Scientist: The target is a 4'-phosphopantetheinyl transferase superfamily protein from Eubacteriales: MISQEIEHLIELNMESLKNYIDLNYALVDMGKIHEKLQISDSQYLSLLSEREVEYLEEFKIYKKKLQWLCGRYAVKKALFKYKIFKKSIVDLNSVDVLKGADSAPYIHQYPNINVSITHSFPYCIGVVSENNIGVDVEKIFKVENSLINFFFSDREKSILSKGTTLHERNVQAIKYWTRKEAISKFLRLGMNMDFKKLDTVDDELQIGDYKIKLFSFVYKDCCLSLALPCSESFK

The starting nanobody, numbered sequentially, is: QVQLVESGGGLVQPRGSLRLSCAASGFLADVLLLSWYRQAPGKEREMVSTIRVESGGTNYSDSVKGRFTISRDNAKNTVYLHMNSLKPEDTAVYYCNALSDEESPWGQGTQVTVSS

Modelled complex:
């Protein structure tokens, strides 16, 4: 279950991002969905398209099924509220939120709308926009030195080694990790992103032709990061 | 009660190939990384290869890049390490690890020995 305080803070921070760029989102509590499924699964399974149900049925692990369902639900909630649906009625099970060859999610019926999905139990977040976007959430946990040495830039490692508590070090490491994952999703590079060469200390960075702005939020038990285009609305 | 079971190690000639497997029992749905480490005699355990569970993205140490391939079966929570063009310096005990926010279990290890 997501605490009411953290849920509220996530919603405040995500709503503020709508002032920065045209996007919409939904936060889904996977713990609450799990409980509802113990009573009746027909309400939530009816939200899935036939193709999405085919994917669901291939998973052997219940938690993977829950993540698939909640991810599709989050995207569909975000899409329903996005400006495209103001003038029309859309049956949610007529929308296919699928995985492409690059493992990135996409909406079959709306190929011009970009999608990013993230989950770290109990958090599930879907984001939609006509702009490139990436989102990542992770629960805060102890980060071993082997992971830091393998995945973080020299500058990131230097900052992590400065006289901070173990907890503060873990929070900062998870923040950098979520920034790297968000960038990877923004760029749709997935399998080809070398995290060690990616420096996420600064909030703005240039990768190829892309100018990326990072937004990161630290909550009591998780970090949330987004990779969005740099705004040029006042240039 | 999550356990990882490695298999596929053995004795192999130089330039030979092996496939290691790591099967997870239990629920590892919140795993960030599935990784292979190795520990040669007298050396520290080192990360060899990883796969990021969400994206499928892979990373390799410089010593194995181009020779080893990590892969997974998403539905089974099983990870593989395909080792080609094996060299005597690849001789080590290979361990698999699952990194999550709760516990980061290790397998028991499987010995790979590349004869000279």
């Amino acid at each position: 279950m997501i605490s009411q305080e953290i849920e509220h803070l996530i919603e405040l921070n995500m709503e503020s991002l709508k002032n920065y760029i045209d996007l919409n989102y939904a936060l889904v509590d996977m713990g609450k969905i799990h409980e509802k499924l113990q009573i009746s699964d027909s309400q939530y399974l009816s939200l899935l398209s036939e193709r999405e149900v085919e994917y669901l049925e291939e998973f052997k692990i219940y938690k993977k099924k829950l993540q698939w369902l909640c991810g599709r639900y989050a995207v569909k909630k975000a899409l329903f509220k996005y400006k495209i649906f103001k003038k029309s009625i859309v049956d949610l099970n007529s929308v296919d939120v699928l995985k492409g060859a690059d493992s990135a999610p996409y909406i079959h019926q709306y190929p011009n709308i970009n999608v990013s999905i993230t989950h770290s139990f109990p958090y599930c977040i879907g984001v939609v926009s006509e702009n490139n976007i990436g989102v990542d959430v992770e629960k805060i946990f102890k980060v071993e030195n082997s992971l830091i040495n393998f995945f973080f830039s020299d500058r990131e490692k230097s900052i992590l080694s400065k006289g901070t508590t173990l907890h503060e070090r873990n929070v900062q490491a998870i923040k950098y990790w979520t920034r790297k994952e968000a960038i990877s999703k923004f760029l749709r590079l997935g399998m080809n992103m070398d995290f060690k060469k990616l420096d996420t200390v600064d909030d703005e960075l240039q990768i190829g032709d892309y100018k990326i702005k990072l937004f990161s939020f630290v909550y009591k038990d998780c970090c949330l990061s987004l990779a969005l285009p740099c705004s040029e609305s006042f240039k | 009660q999550v356990q990882l079971v490695e298999s596929g190690g053995g004795l192999v000639q130089p330039r030979g190939s092996l496939r290691l497997s790591c099967a997870a029992s239990g629920f590892l749905a919140d795993v960030l990384l599935l990784s292979w480490y190795r520990q040669a005699p007298g050396k520290e355990r080192e990360m060899v290869s990883t796969i990021r569970v969400e994206s499928g993205g892979t990373n390799y140490s410089d010593s194995v890049k181009g020779r080893f391939t990590i892969s997974r079966d998403n539905a089974k929570n099983t990870v593989y390490l395909h080792m080609n063009s094996l060299k005597p310096e690849d001789t080590a005990v290979y361990y698999c690890n699952a990194l999550s926010d709760e516990e980061s279990p290790w397998g028991q290890g499987t010995q790979v020995t590349v004869s000279s």

Where does it sit?

Colleague: Across a largely helical surface, where hydrophobic Phe141, Leu147, Phe150, Phe151 and Trp177 lie near charged Lys63, Glu138 and Glu181. All structures and binding effects here are predictions, not laboratory measurements.

Scientist: The first trial swaps Ala29→Val and Leu33→Gln in the binder's CDR1. Ala29 touches target Lys63, and Leu33 meets Leu147, Phe151 and Trp177. Better binder or worse?

Colleague: Far worse, by prediction. No reliable pose emerges. Polar glutamine may suit that greasy patch poorly, though valine could share the blame.

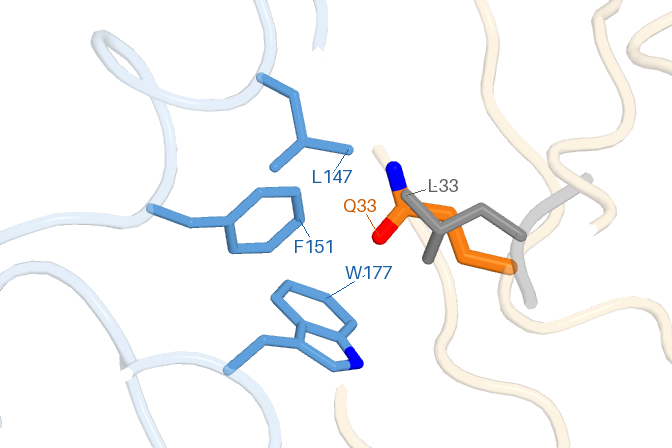
Leu33→Gln by target Leu147, Phe151 and Trp177, with old side chains gray, new ones orange and target residues blue. The close-ups each come from a single predicted structure, whose polar contacts are dashed; the text counts only contacts that most of the models share.

Scientist: What is the net effect of Gly57→Ser in CDR2 with Leu99→Ile in CDR3? Gly57 grazes target Met191, while Leu99 rests against Phe141 and Leu147.

Colleague: A predicted gain, so this becomes the parent sequence. Ile99 keeps both partners and Ser57 brushes Asn192 and Met193, which hardly explains the improvement.

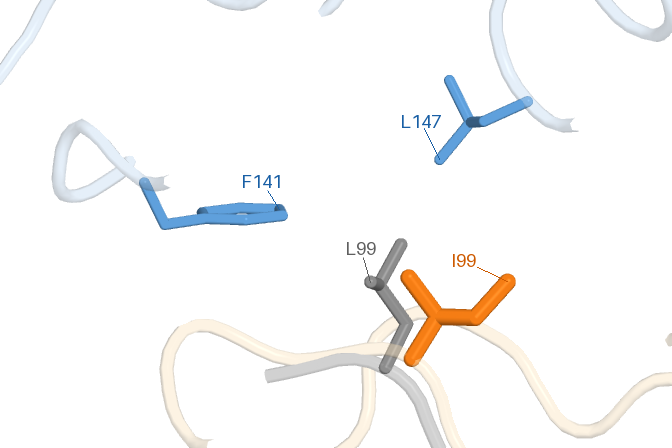
Leu99→Ile beside target Phe141 and Leu147.

Scientist: Would Phe27→Tyr, Leu32→Phe, Leu33→Arg and Ser100→Asn leave binding unaffected? On the target, Phe27 touches Ile61, Lys63 and Lys64, Leu32 meets Phe141 and Trp177, Leu33 occupies its hydrophobic patch, and Ser100 skims Phe141.

Colleague: No, predicted binding drops sharply, with no dependable pose. Burying arginine's charge is one plausible cause.

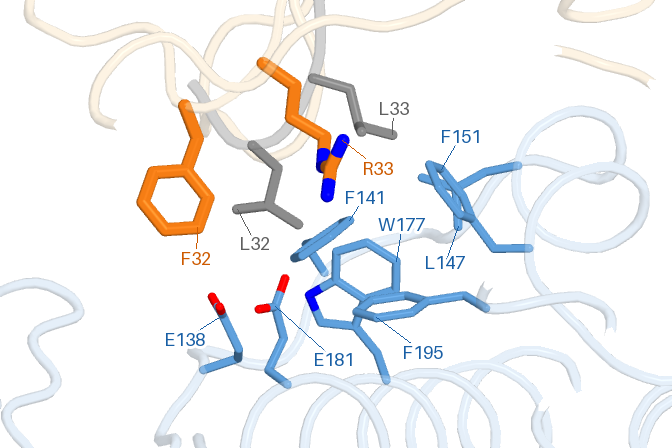
Leu33→Arg and Leu32→Phe near target Phe141, Leu147, Phe151 and Trp177.

Scientist: Binder Leu28 and Ser104 lack steady contacts. Is the Leu28→Phe, Ser104→Gln variant a weaker or stronger partner?

Colleague: Neither, in the model, so the parent sequence stays. Gln104 hydrogen-bonds to target Lys142's backbone and Phe28 grazes Lys64, but losses at binder Ile99 and Asp101 may offset that.

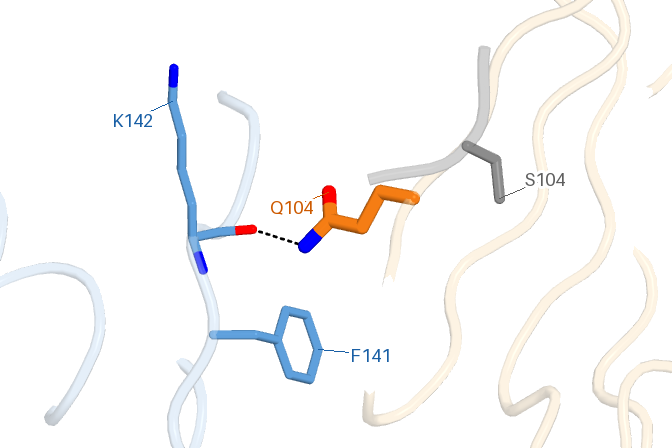
Ser104→Gln near target Phe141 and Lys142.

Scientist: How would you assess Phe27→Leu, Leu33→Lys, Thr50→Tyr and Ser100→Tyr? Thr50, in CDR2, lies against target Phe150 and Phe151; the others have the contacts just described.

Colleague: A worse binder is predicted, and the pose shifts. Leu27 moves to target Lys60, Tyr50 keeps both phenylalanines, and Tyr100 reaches Glu138 and Trp177. Lys33 trades its hydrophobic partners for a salt bridge with Glu181, perhaps a poor exchange.

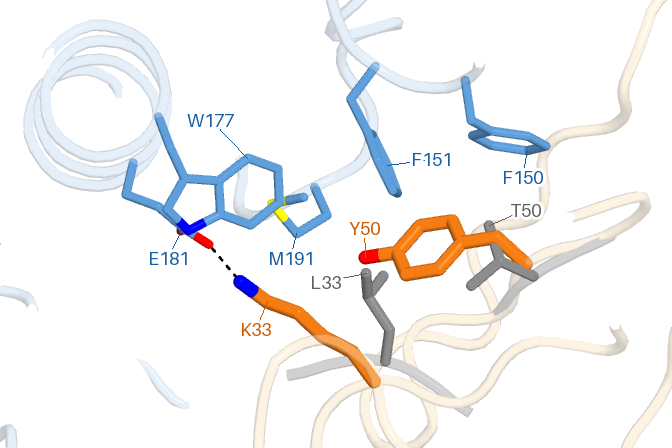
Leu33→Lys and Thr50→Tyr near target Phe150, Phe151 and Glu181, with the old binder laid onto the new pose.

Scientist: What about Leu32→Lys, Thr50→Ser, Glu102→Asp and Ser104→Gln? Leu32 contacts target Phe141 and Trp177, Thr50 the two phenylalanines, and the others nothing consistently.

Colleague: A large predicted gain, giving a new parent sequence. Lys32 forms a salt bridge with target Glu138, Ser50 only skims the phenylalanines, Gln104 brushes Phe141 and Lys142, and Asp102 stays free. Charge pairing and a smaller residue at 50 may both help, but neither is tested alone.

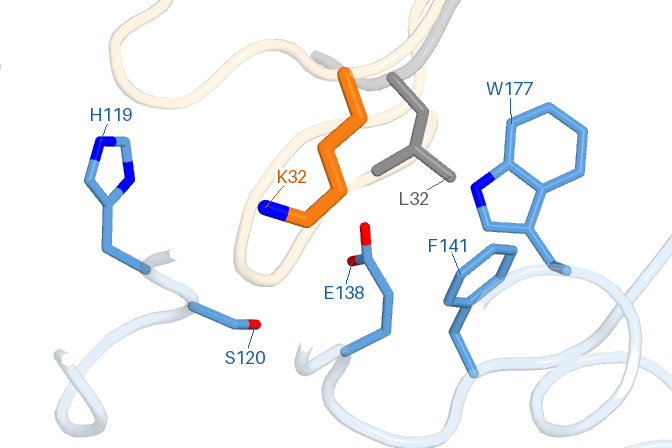
Leu32→Lys among target His119, Ser120, Glu138, Phe141 and Trp177.

Scientist: In CDR2, Gly56 and Thr58 have no lasting target contacts. Is it true that Gly56→Ser with Thr58→Ile would change nothing?

Colleague: No, predicted binding rises, and both swaps join the parent sequence. Each lightly touches target Met191, and binder Leu33 regains Leu147. The loop may settle better, though the evidence is thin.

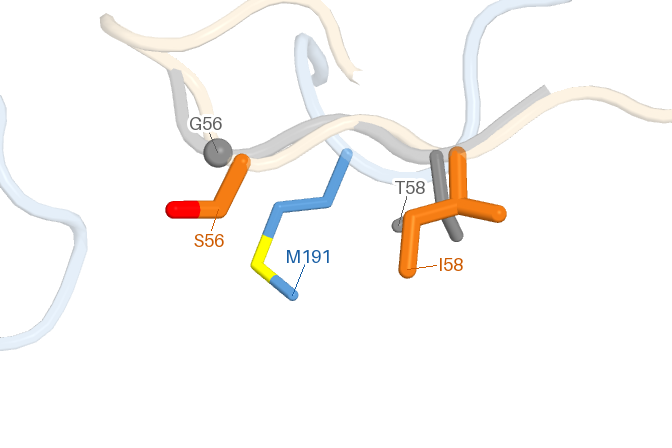
Thr58→Ile and Gly56→Ser beside target Met191.

Scientist: Binder Arg52 lies against target Trp177 and Phe195 and forms a salt bridge with Glu181, while Ile58 brushes Met191. Is Arg52→Phe with Ile58→Tyr weaker or stronger?

Colleague: Weaker, the model suggests. Phe52 meets Phe151, Trp177 and Phe195, and Tyr58 reaches Asn192. But the pose shifts, and both the Glu181 bridge and binder Asp30's bridge to Lys63 disappear, probably outweighing the added packing.

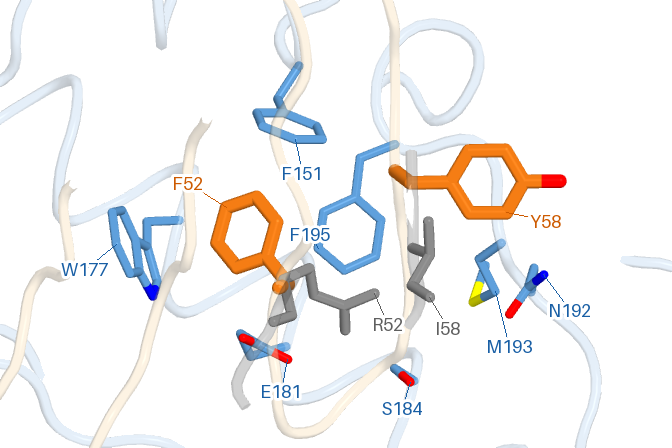
Arg52→Phe and Ile58→Tyr near target Trp177, Glu181, Asn192 and Phe195.

Scientist: Do Phe27→Leu and Arg52→Tyr make a better or worse binder? Phe27 now touches only target Ile61, and Arg52 has those same three partners.

Colleague: Much worse, as modelled. Leu27 keeps Ile61. Tyr52 rests against Trp177 and Glu181 but offers no positive charge, which likely matters.

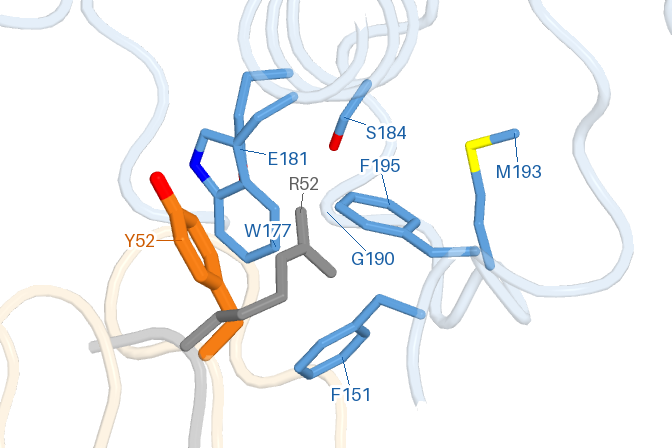
Arg52→Tyr near target Trp177, Glu181 and Phe195.

Scientist: What is the net effect of Ser50→Leu and Arg52→Val, replacing the light touch on target Phe150 and Phe151 along with the arginine's contacts?

Colleague: A large predicted loss. Leu50 packs against both rings and Val52 meets Phe151 and Phe195, but the salt bridge is gone. Binder Leu33 and Met47 also lose Phe151, suggesting crowding.

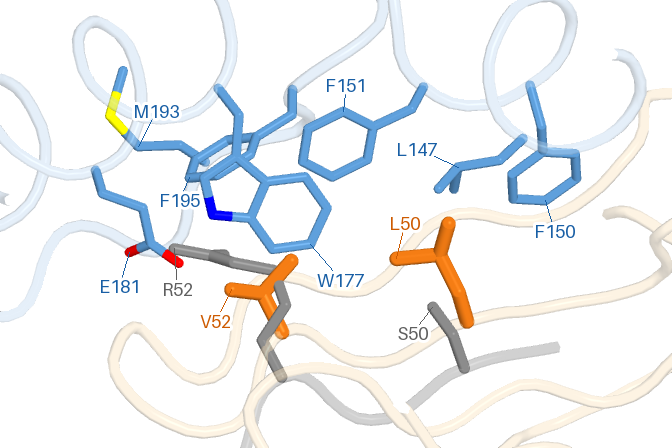
Arg52→Val and Ser50→Leu near target Phe150, Phe151, Glu181 and Phe195.

Scientist: Would Ala29→Pro with Ser50→Phe leave binding unchanged? Ala29 grazes target Ile61 and Lys64, and Ser50 the phenylalanine pair.

Colleague: No, computed binding falls steeply. Pro29 contacts Ile61 and Lys63, and Phe50 meets both rings, yet binder Arg52 loses Trp177 and Ser57 loses its hydrogen bond to Met191's backbone. Bulk at 50 or proline's rigidity could be responsible.

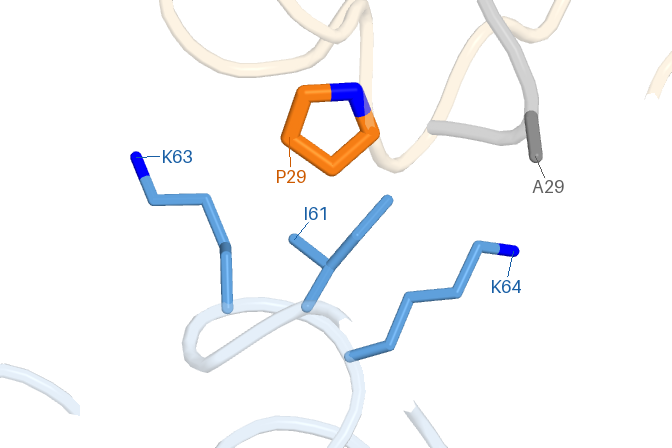
Ala29→Pro by target Ile61, Lys63 and Lys64, with the old binder laid onto the new pose.

Scientist: And Ser50→Phe with Arg52→Ile, where the old residues adjoin target Phe150, Phe151, Trp177, Glu181 and Phe195? Weaker or stronger?

Colleague: Far weaker, by prediction. Phe50 contacts Phe150 and Phe151, and Ile52 contacts Phe151 and Phe195. Glu181 loses its positive partner and sits near binder Glu54, probably adding repulsion.

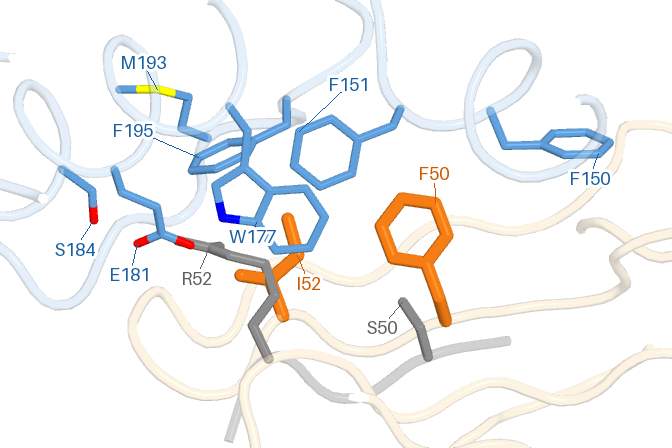
Arg52→Ile and Ser50→Phe near target Phe150, Phe151, Glu181 and Phe195.

Scientist: How would you judge Leu33→Met with Ser50→Thr? Leu33 currently touches target Leu147 and Phe151, and Ser50 still skims the two rings.

Colleague: A worse binder, the prediction says. Met33 exchanges Leu147 for Trp177, and Thr50 presses closer to the phenylalanines. Both swaps are conservative, so shape seems to matter here.

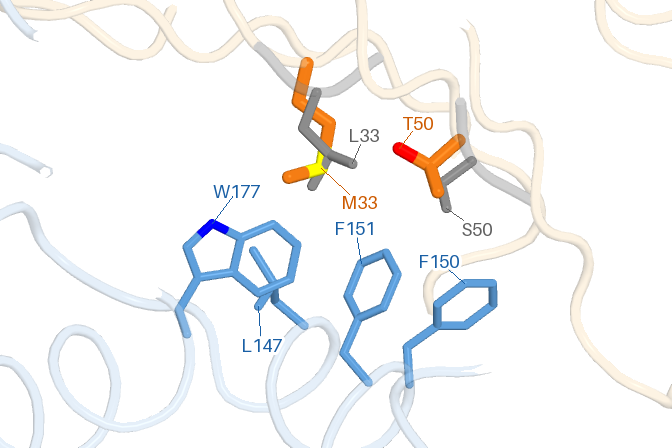
Leu33→Met and Ser50→Thr by target Leu147, Phe150, Phe151 and Trp177.

Scientist: What is the net effect of Phe27→Tyr, Asp30→Asn, Ser50→His and Asn59→Gly? Phe27 touches target Ile61, Asp30 pairs with Lys63, and Ser50 and Asn59 face Phe150 and Phe151.

Colleague: A large loss is predicted. Tyr27 adds Lys64, His50 meets both rings, and Asn30 hydrogen-bonds to Gln67 and His119's backbone. That apparently cannot replace the Lys63 salt bridge and the packing that Gly59 gives up.

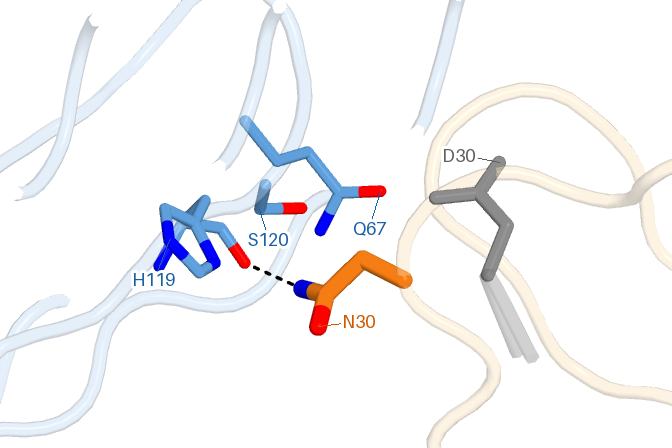
Asp30→Asn near target Gln67, His119 and Ser120, with the old binder laid onto the new pose.

Scientist: Which design is best overall?

Colleague: The seventh trial's, carrying Leu32→Lys, Thr50→Ser, Gly56→Ser, Gly57→Ser, Thr58→Ile, Leu99→Ile, Glu102→Asp and Ser104→Gln. It has a confidently modelled interface and is predicted to bind far better than the start: QVQLVESGGGLVQPRGSLRLSCAASGFLADVKLLSWYRQAPGKEREMVSSIRVESSSINYSDSVKGRFTISRDNAKNTVYLHMNSLKPEDTAVYYCNAISDDEQPWGQGTQVTVSS

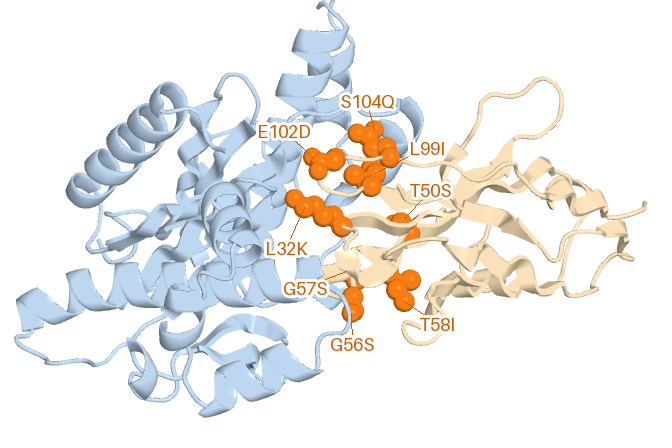
The final complex, with the target pale blue, the binder pale orange and side chains differing from the start as orange spheres.

Scientist: So what does this target want?

Colleague: The predictions favor a hydrophobic center with matched charges around it. Binder Leu33, Met47 and Asn59 cover target Leu147, Phe150 and Phe151, while Ile99 and Gln104 meet Phe141 and Phe27 meets Ile61. Binder Lys32 pairs with target Glu138, Arg52 with Glu181, Glu54 with Lys185, and both Asp30 and Asp101 with Lys63. Ser57 hydrogen-bonds to the backbone of Gly190 and Met191.

The swaps came in groups, so individual credit is uncertain. Still, the predictions favor keeping leucine at 33, a small serine at 50 and arginine at 52, and avoiding polar or charged residues at 33, bulk at 50, and the loss of salt bridges at 30 and 52.